Interviewer: The target is a DUF6673 domain-containing protein from Ruthenibacterium: MATIKVLDTELELDLLDADELEKVDAALQAVEGDAQQDPALSQADNMRKQVGAVRKAFDTIFGEGTGLRVMGEKNHLGVALTAFAQLTDAVQTQRAEFERSISSIKAKYSPNRAQRRAAAKK

The starting nanobody, numbered sequentially along the chain, is: EVQLVESGGGLVQPGGSLRLSCTTSTSDFSDFLMGWYRQAPGKQRELVASITSDGSAYYADSMKGRFTISRDNARNTVFLEMNNLTTEDTAVYYCNAFDIDRLANFELYWGQGTQVTVSS

Folding the sequences together gives this model.
């Protein structure tokens, strides 16, 4: 189990726990859909939607109320994106550490960035 | 593939100032959350500051008032102006790019780092 820091908040994250890994993977994937911009919404409402998607991911991973504790009440997109980048870094760091020890697990759980990014650009 | 190249580190006396620069190799620079992180010996890498494509900046509490992050989207460059430096600011400073335009990827890119040493 490792302590990570997101903005000014310390959280516990242990990707050696399979249930925690599954929950983290599902929560991070859900941000993609939850944060998707809607052309029918104003710019401000799209920002609220994106901030809300990040807040929900923290609640899913670490427990109800965590997103509020980490990000506060403001719907500030820069704060939310910074928090999400730190979470993503922490997850990738733990996966990379385990991959140096357990290469078959890394091949199974690492996203294929080049393949996914190439498909997204079409 | 995004490449990040930091520059501007060096040796400076306490109370001094430095300006770090980071140039990226991507045509998608405006799609990235840019940031500066630092790592002192024996410590975990920590956020210093981040900045969105529209210029909205976040600073870690310990950096507020002393450091300024900015970006030049036309030149694919992010800057960190550091003032009133102390020996506790001694660290390797890393440029970071986070691809937020396509949230499906969650890609983080790191530079090689530039050393900042504050010594009397």
């Amino acid at each position: 189990m490792a302590t990570i820091k997101v903005l000014d908040t310390e959280l516990e994250l242990d990707l050696l726990d399979a249930d925690e890994l599954e929950k983290v993977d599902a929560a991070l994937q859900a941000v993609e859909g939850d944060a998707q911009q809607d052309p029918a919404l104003s710019q401000a409402d799209n920002m609220r939607k994106q901030v809300g998607a990040v807040r929900k991911a923290f609640d899913t991973i670490f427990g109800e109320g965590t997103g509020l504790r980490v990000m506060g009440e403001k719907n500030h997109l820069g704060v939310a994106l910074t928090a999400f980048a730190q979470l993503t870094d922490a997850v990738q760091t733990q996966r990379a550490e385990f991959e140096r020890s357990i290469s078959s697990i890394k091949a199974k759980y690492s996203p294929n960035r080049a393949q996914r990014r190439a498909a997204a650009k079409k | 593939e995004v490449q990040l190249v930091e520059s501007g580190g060096g040796l400076v006396q306490p109370g001094g100032s430095l300006r770090l620069s980071c140039t990226t190799s991507t045509s998608d620079f405006s799609d990235f959350l840019m940031g500066w992180y630092r790592q002192a010996p024996g410590k975990q890498r920590e956020l210093v500051a981040s900045i969105t494509s529209d210029g909205s900046a976040y600073y870690a509490d310990s950096m507020k008032g002393r450091f300024t992050i900015s970006r030049d989207n036309a030149r694919n460059t992010v800057f960190l102006e550091m003032n009133n430096l102390t020996t506790e600011d001694t660290a390797v400073y890393y440029c970071n790019a986070f691809d937020i335009d396509r949230l499906a990827n969650f890609e983080l890119y790191w530079g090689q780092g530039t050393q900042v040493t504050v010594s009397s």

Designer: Every structure and binding change here is a computed prediction, not a measurement.

Interviewer: Is p.Leu108Ile, in the binder's CDR3, deleterious to binding?

Designer: Yes, it is predicted to be deleterious. Both side chains rest against target Thr88 and Asp89, so the contacts don't explain the loss. Isoleucine branches closer to the backbone and may fit less comfortably.

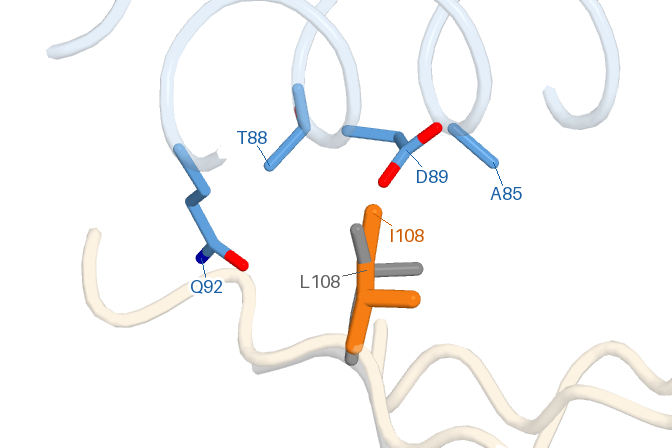
p.Leu108Ile, with the old side chain gray, the new one orange, and target Ala85, Thr88, Asp89 and Gln92 blue. Only one of the repeated predictions is pictured each time, with dashes for its possible hydrogen bonds; the text follows the consensus of the predictions, so the two can differ.

Interviewer: Is p.Ser50Gly, in CDR2, a gain-of-affinity substitution?

Designer: No, it sharply reduces predicted affinity. The binder's serine hydrogen-bonds to target Thr82, and the mutant cannot be placed reliably on the target. Glycine has no hydroxyl, so losing that bond is a plausible cause.

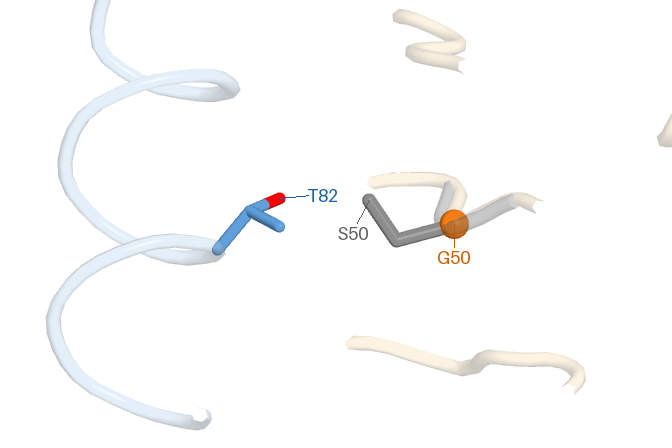
p.Ser50Gly, overlaid on the earlier pose beside target Thr82.

Interviewer: Does the mutant with p.Ser50Gln and p.Asp99Leu bind more tightly or more loosely?

Designer: Far more loosely, by prediction, with no dependable binding mode. Glutamine can hydrogen-bond, but may be too long to reproduce serine's bond to target Thr82. Binder Asp99, in CDR3, has no stable contact, though its replacement could contribute too.

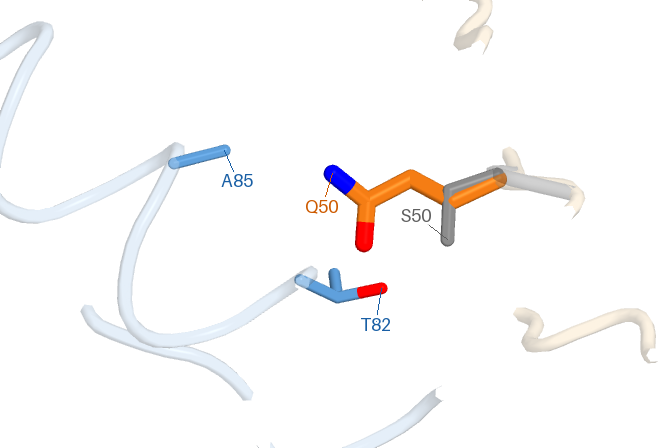
p.Ser50Gln, overlaid on the earlier pose beside target Thr82 and Ala85.

Interviewer: Is p.Ser50Arg with p.Phe98Asp deleterious?

Designer: Yes, severely in the prediction, and the bound arrangement is uncertain. Besides removing the serine, it takes away a CDR3 ring that lies against target Phe84 and Ala85. A charge probably suits that nonpolar patch poorly, but the two effects are mixed here.

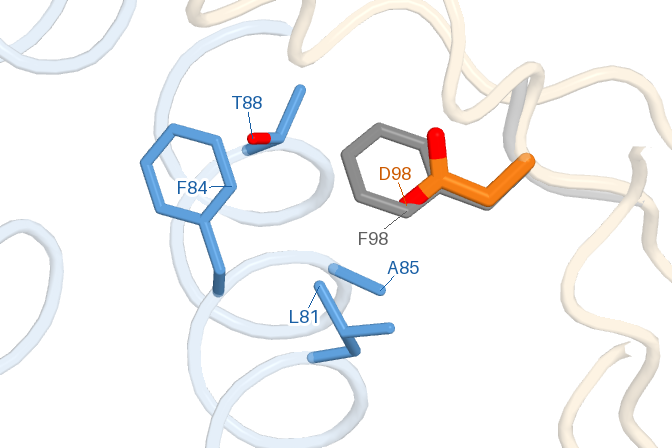
p.Phe98Asp, overlaid on the earlier pose near target Leu81, Phe84, Ala85 and Thr88.

Interviewer: Do p.Tyr58Glu, p.Asp99Arg and p.Ala104Gly together gain affinity?

Designer: No, computed affinity falls steeply, and no trustworthy pose emerges. Binder Tyr58, in CDR2, covers target Leu7 and Thr82, while binder Ala104, in CDR3, meets target Glu32. Glutamate might be repelled by target Asp8, but none of the three substitutions can be singled out.

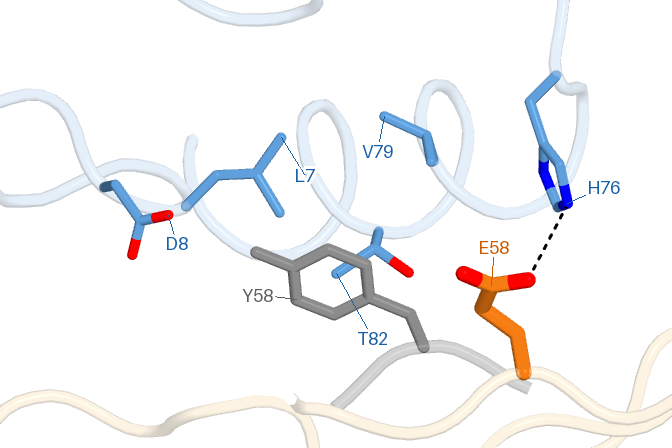
p.Tyr58Glu with target Leu7, Asp8, His76, Val79 and Thr82.

Interviewer: With p.Asn105Asp and p.Glu107Tyr, is binding tighter or looser?

Designer: Looser, as modelled. Neither CDR3 position holds a lasting contact with the target before or after, so the contacts leave this unexplained.

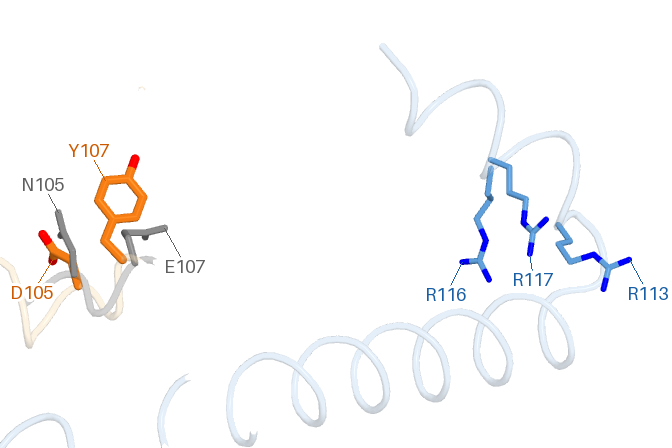
p.Asn105Asp and p.Glu107Tyr with target Arg113, Arg116 and Arg117.

Interviewer: Is p.Ser50Leu deleterious?

Designer: Yes, the predicted loss is large, and the mutant has no convincing placement. Leucine adds bulk and cannot make serine's hydrogen bond to target Thr82. Since glycine also fares badly, the position seems to need both small size and a hydroxyl.

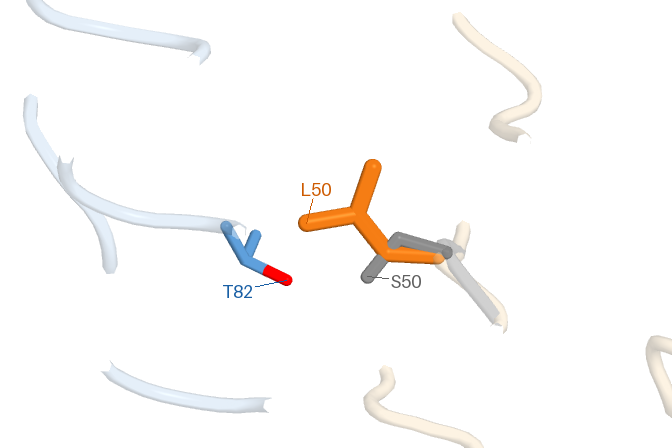
p.Ser50Leu, overlaid on the earlier pose beside target Thr82.

Interviewer: Is p.Leu33Ile with p.Arg102Pro a gain-of-affinity combination?

Designer: No, it greatly reduces expected affinity and leaves the pose unresolved. Binder Leu33, in CDR1, touches target Leu81, while binder Arg102, in CDR3, has no consistent partner. Isoleucine could disturb that nonpolar fit, or proline could distort the loop; this mutant cannot separate the two.

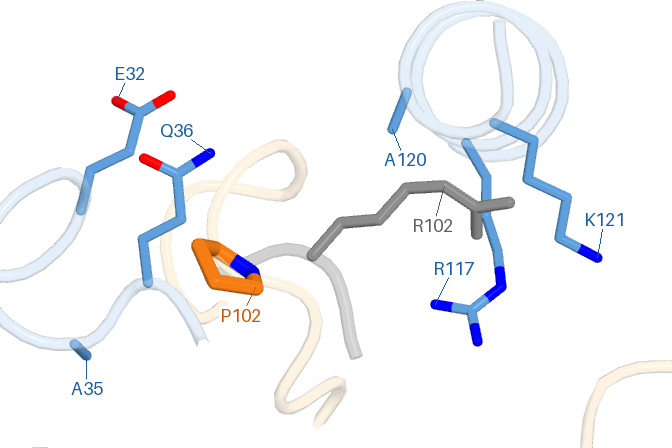
p.Arg102Pro with target Glu32, Ala35, Gln36, Arg117, Ala120 and Lys121.

Interviewer: Does p.Ser50Arg alone make binding tighter or looser?

Designer: Much looser in the prediction, with no reliable binding mode even though binder Phe98 is intact. A long, charged side chain probably cannot fit where serine meets target Thr82. The earlier double mutant therefore says little about p.Phe98Asp itself.

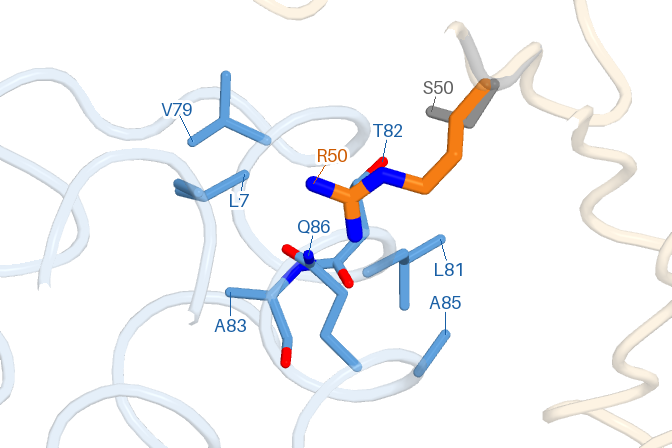
p.Ser50Arg, overlaid on the earlier pose among target residues including Leu7, Val79, Thr82 and Gln86.

Interviewer: Is p.Ser56Asp with p.Phe106Ala deleterious?

Designer: No, it is predicted to be advantageous, and both substitutions enter the working design. In CDR2, serine only grazes target His76, whereas aspartate hydrogen-bonds to it. In CDR3, phenylalanine lies against target Leu28 and Phe84 and its backbone bonds to Gln92, while alanine merely brushes target Phe84, Thr88 and Gln92. Binder Asp61 also comes into contact with target Asp8. The new hydrogen bond may outweigh the lost packing, but neither substitution is tested alone.

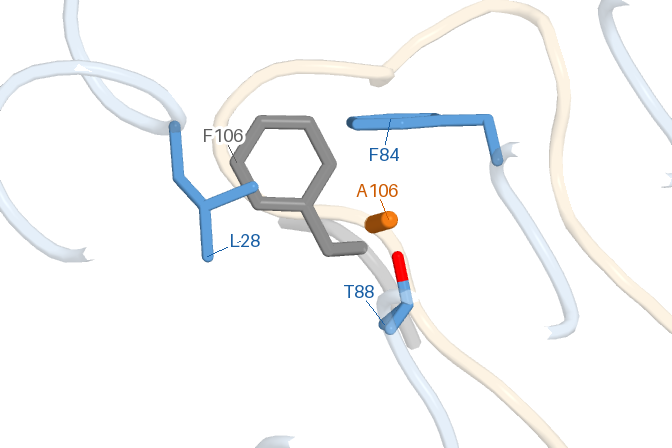
p.Phe106Ala with target Leu28, Phe84 and Thr88.

Interviewer: On that working design, do p.Ser50Glu, p.Tyr58Ile and p.Phe98Leu gain affinity?

Designer: No, modelled affinity drops sharply, and the placement becomes doubtful. Three sets of contacts are at stake: binder Ser50 bonds to target Thr82; binder Tyr58 covers target Leu7 and Thr82 and, in this design, bonds to Asp8; and binder Phe98 rests on target Phe84, Ala85 and Thr88. Given the earlier mutants, replacing the serine could be enough to explain it.

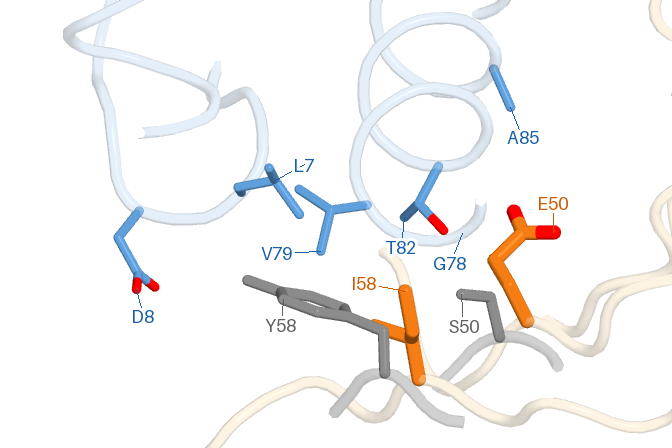
p.Tyr58Ile and p.Ser50Glu with target Leu7, Asp8, Gly78, Val79, Thr82 and Ala85.

Interviewer: Does the p.Tyr58Arg mutant bind more tightly or more loosely than the working design?

Designer: Far more loosely, as computed. Arginine hydrogen-bonds to target His76 and touches Val79, but gives up tyrosine's packing against target Leu7 and Thr82 and its bond to Asp8. Binder Asp61 also loses its contact with target Asp8. Here the new contacts apparently fail to make up for the old.

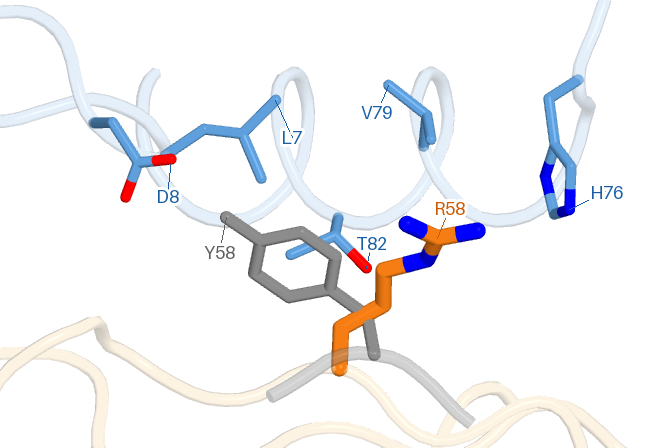
p.Tyr58Arg with target Leu7, Asp8, His76, Val79 and Thr82.

Interviewer: Is p.Leu33Phe deleterious?

Designer: Yes, it is expected to weaken binding. The ring keeps leucine's contact with target Leu81 and adds Thr82, while binder Leu47 and Tyr58 reach target Thr82 and Val79, respectively. However, target Asp8 loses its bond to binder Tyr58 and its contact with binder Asp61, and binder Phe98 parts from target Thr88. The bulkier side chain may shift the interface, costing more elsewhere than it gains locally.

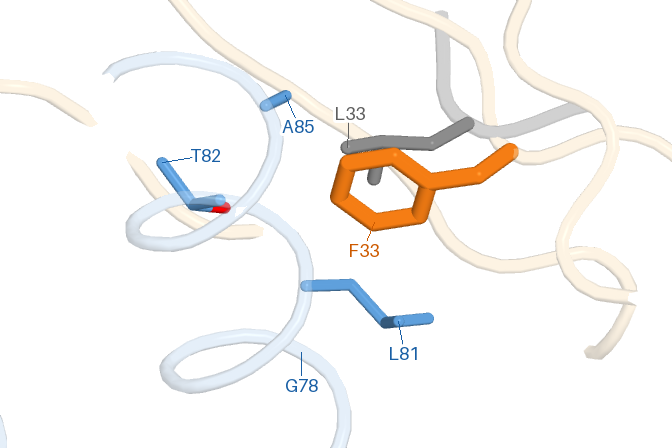
p.Leu33Phe with target Gly78, Leu81, Thr82 and Ala85.

Interviewer: Do p.Leu33Tyr and p.Tyr58Lys together gain affinity?

Designer: No, predicted affinity is much lower, and the mutant settles into no clear pose. Both the leucine against target Leu81 and the tyrosine against target Leu7, Asp8 and Thr82 are gone. A ring at binder position 33 may again be too bulky, though the lysine could share the blame.

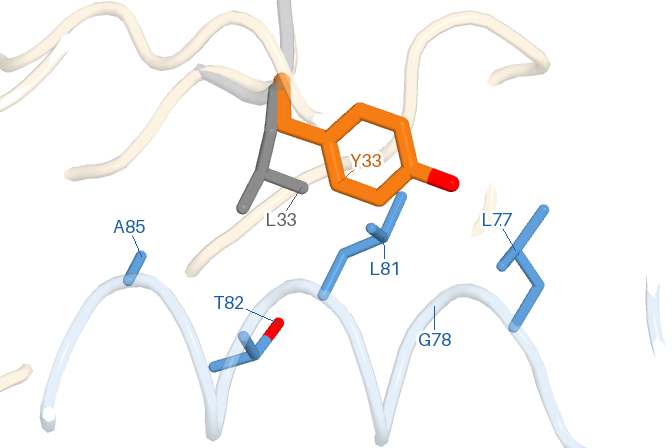
p.Leu33Tyr, overlaid on the earlier pose near target Leu77, Gly78, Leu81, Thr82 and Ala85.

Interviewer: With p.Asp28Ser, p.Asp101Gly and p.Leu108His, is binding tighter or looser?

Designer: Tighter, by prediction, and all three join the working design. Histidine keeps leucine's contacts with target Thr88 and Asp89, adds one with Ala85, and hydrogen-bonds to Thr88 and the backbone of Ala85. A ring that can both pack and bond seems well suited to this partly polar stretch of helix. Binder positions 28, in CDR1, and 101, in CDR3, have no persistent contacts before or after, but removing their negative charges could also matter.

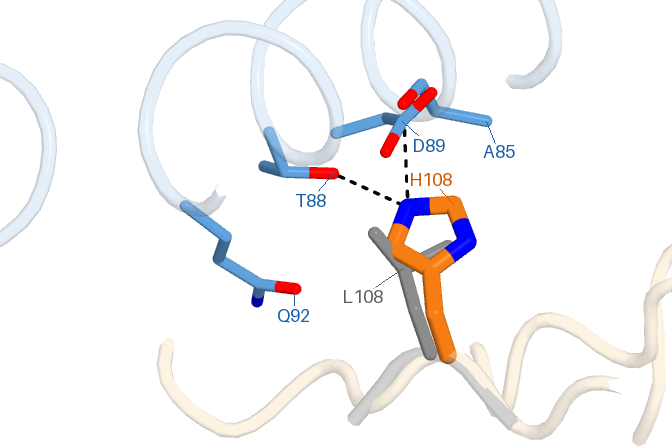
p.Leu108His with target Ala85, Thr88, Asp89 and Gln92.

Interviewer: Is p.Tyr58Arg deleterious in this working design?

Designer: No, here it is modelled as roughly neutral, and the working design keeps tyrosine. Arginine trades contacts with target Leu7 and Thr82 for Gly78 and Val79, and binder Asp56 loses its bond to target His76. In this design the tyrosine has no bond to target Asp8 to forfeit, which may be why the same substitution costs so much less.

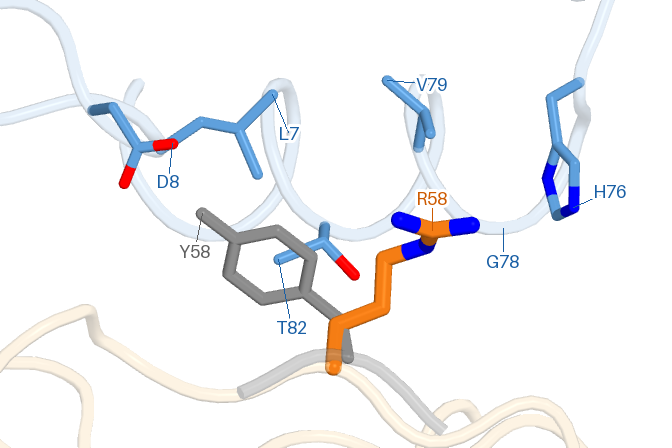
p.Tyr58Arg with target Leu7, Asp8, His76, Gly78, Val79 and Thr82.

Interviewer: Do the reversions p.Gly101Asp and p.His108Leu gain affinity?

Designer: No, they reduce computed affinity. Leucine still touches target Thr88 and Asp89, but lacks histidine's hydrogen bonds and its contact with Ala85. Binder position 101 remains without a stable partner. Since binder Ser28 stays, it seems insufficient to explain the earlier gain. The contacts point to the histidine, although the glycine cannot be ruled out.

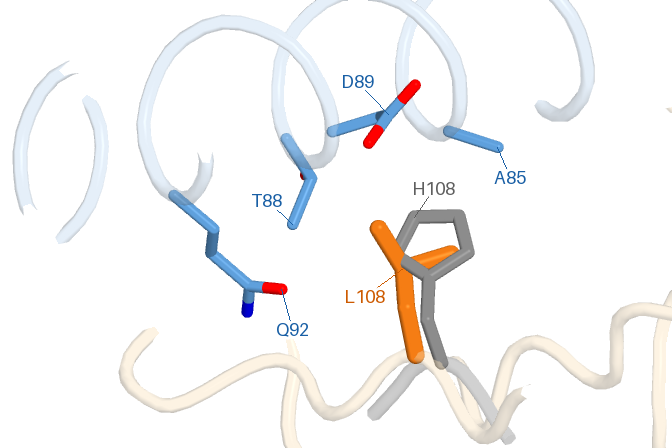
p.His108Leu with target Ala85, Thr88, Asp89 and Gln92.

Interviewer: Does the p.Asn105Lys mutant bind more tightly or more loosely?

Designer: More tightly, in the prediction, so the lysine is kept. Neither side chain holds a lasting target contact, but the CDR3 neighbours gain some: binder Leu103 meets target Leu81, and binder Ala106 settles against target Thr88 and makes a backbone hydrogen bond to Gln92. The effect looks indirect, perhaps through better seating of the loop.

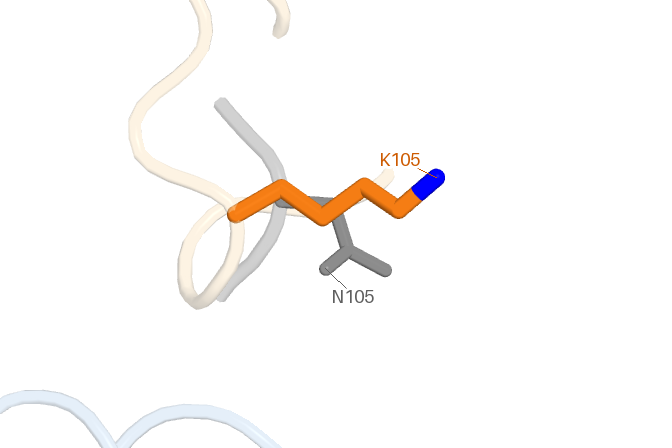
p.Asn105Lys, with no target residue close enough to be drawn.

Interviewer: Which design is best overall?

Designer: That last mutant, which carries p.Asp28Ser, p.Ser56Asp, p.Asp101Gly, p.Asn105Lys, p.Phe106Ala and p.Leu108His. It is predicted to bind far better than the starting nanobody, with a confidently modelled interface. Its sequence is: EVQLVESGGGLVQPGGSLRLSCTTSTSSFSDFLMGWYRQAPGKQRELVASITSDGDAYYADSMKGRFTISRDNARNTVFLEMNNLTTEDTAVYYCNAFDIGRLAKAEHYWGQGTQVTVSS

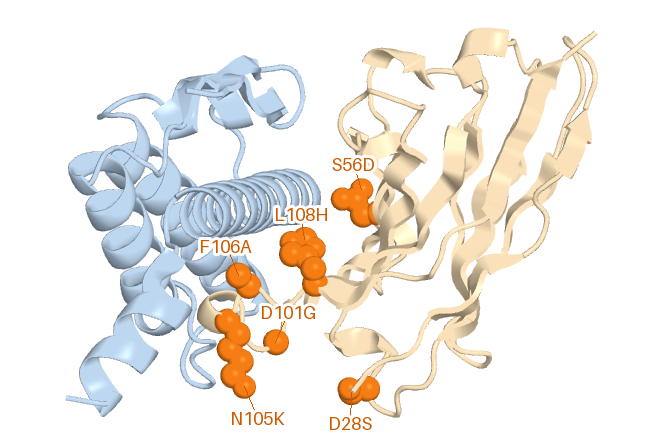
The whole final complex, with the target pale blue, the binder pale orange, and the side chains that differ from the start as orange spheres.

Interviewer: What does this target want from a binder?

Designer: The predictions favor nonpolar packing combined with well-placed hydrogen bonds along the target's helical face from Leu81 to Gln92. The clearest preference is a small hydroxyl side chain, serine, at binder position 50, facing target Thr82. The best design also has a hydrogen-bond acceptor, Asp56, for target His76, and a polar ring, His108, for target Ala85, Thr88 and Asp89, though each arrives alongside other substitutions.

For packing, the predictions favor a moderately sized leucine at binder position 33 against target Leu81. Binder Tyr58 covers target Leu7 and Thr82, with an importance that depends on the rest of the design, and binder Phe98, never changed alone, covers target Phe84 and Ala85. Lysine is favored at binder position 105, apparently indirectly, while position 106 can do without a large ring. Binder Ile100 and Leu103 add nonpolar contacts, and framework Arg45 forms a salt bridge with target Asp89, but these are untested.

The predictions argue against shrinking or enlarging binder Ser50, putting an aromatic ring at position 33, or using isoleucine at 108. They also caution against judging a substitution by its own contacts alone, since its neighbours can gain or lose contacts too.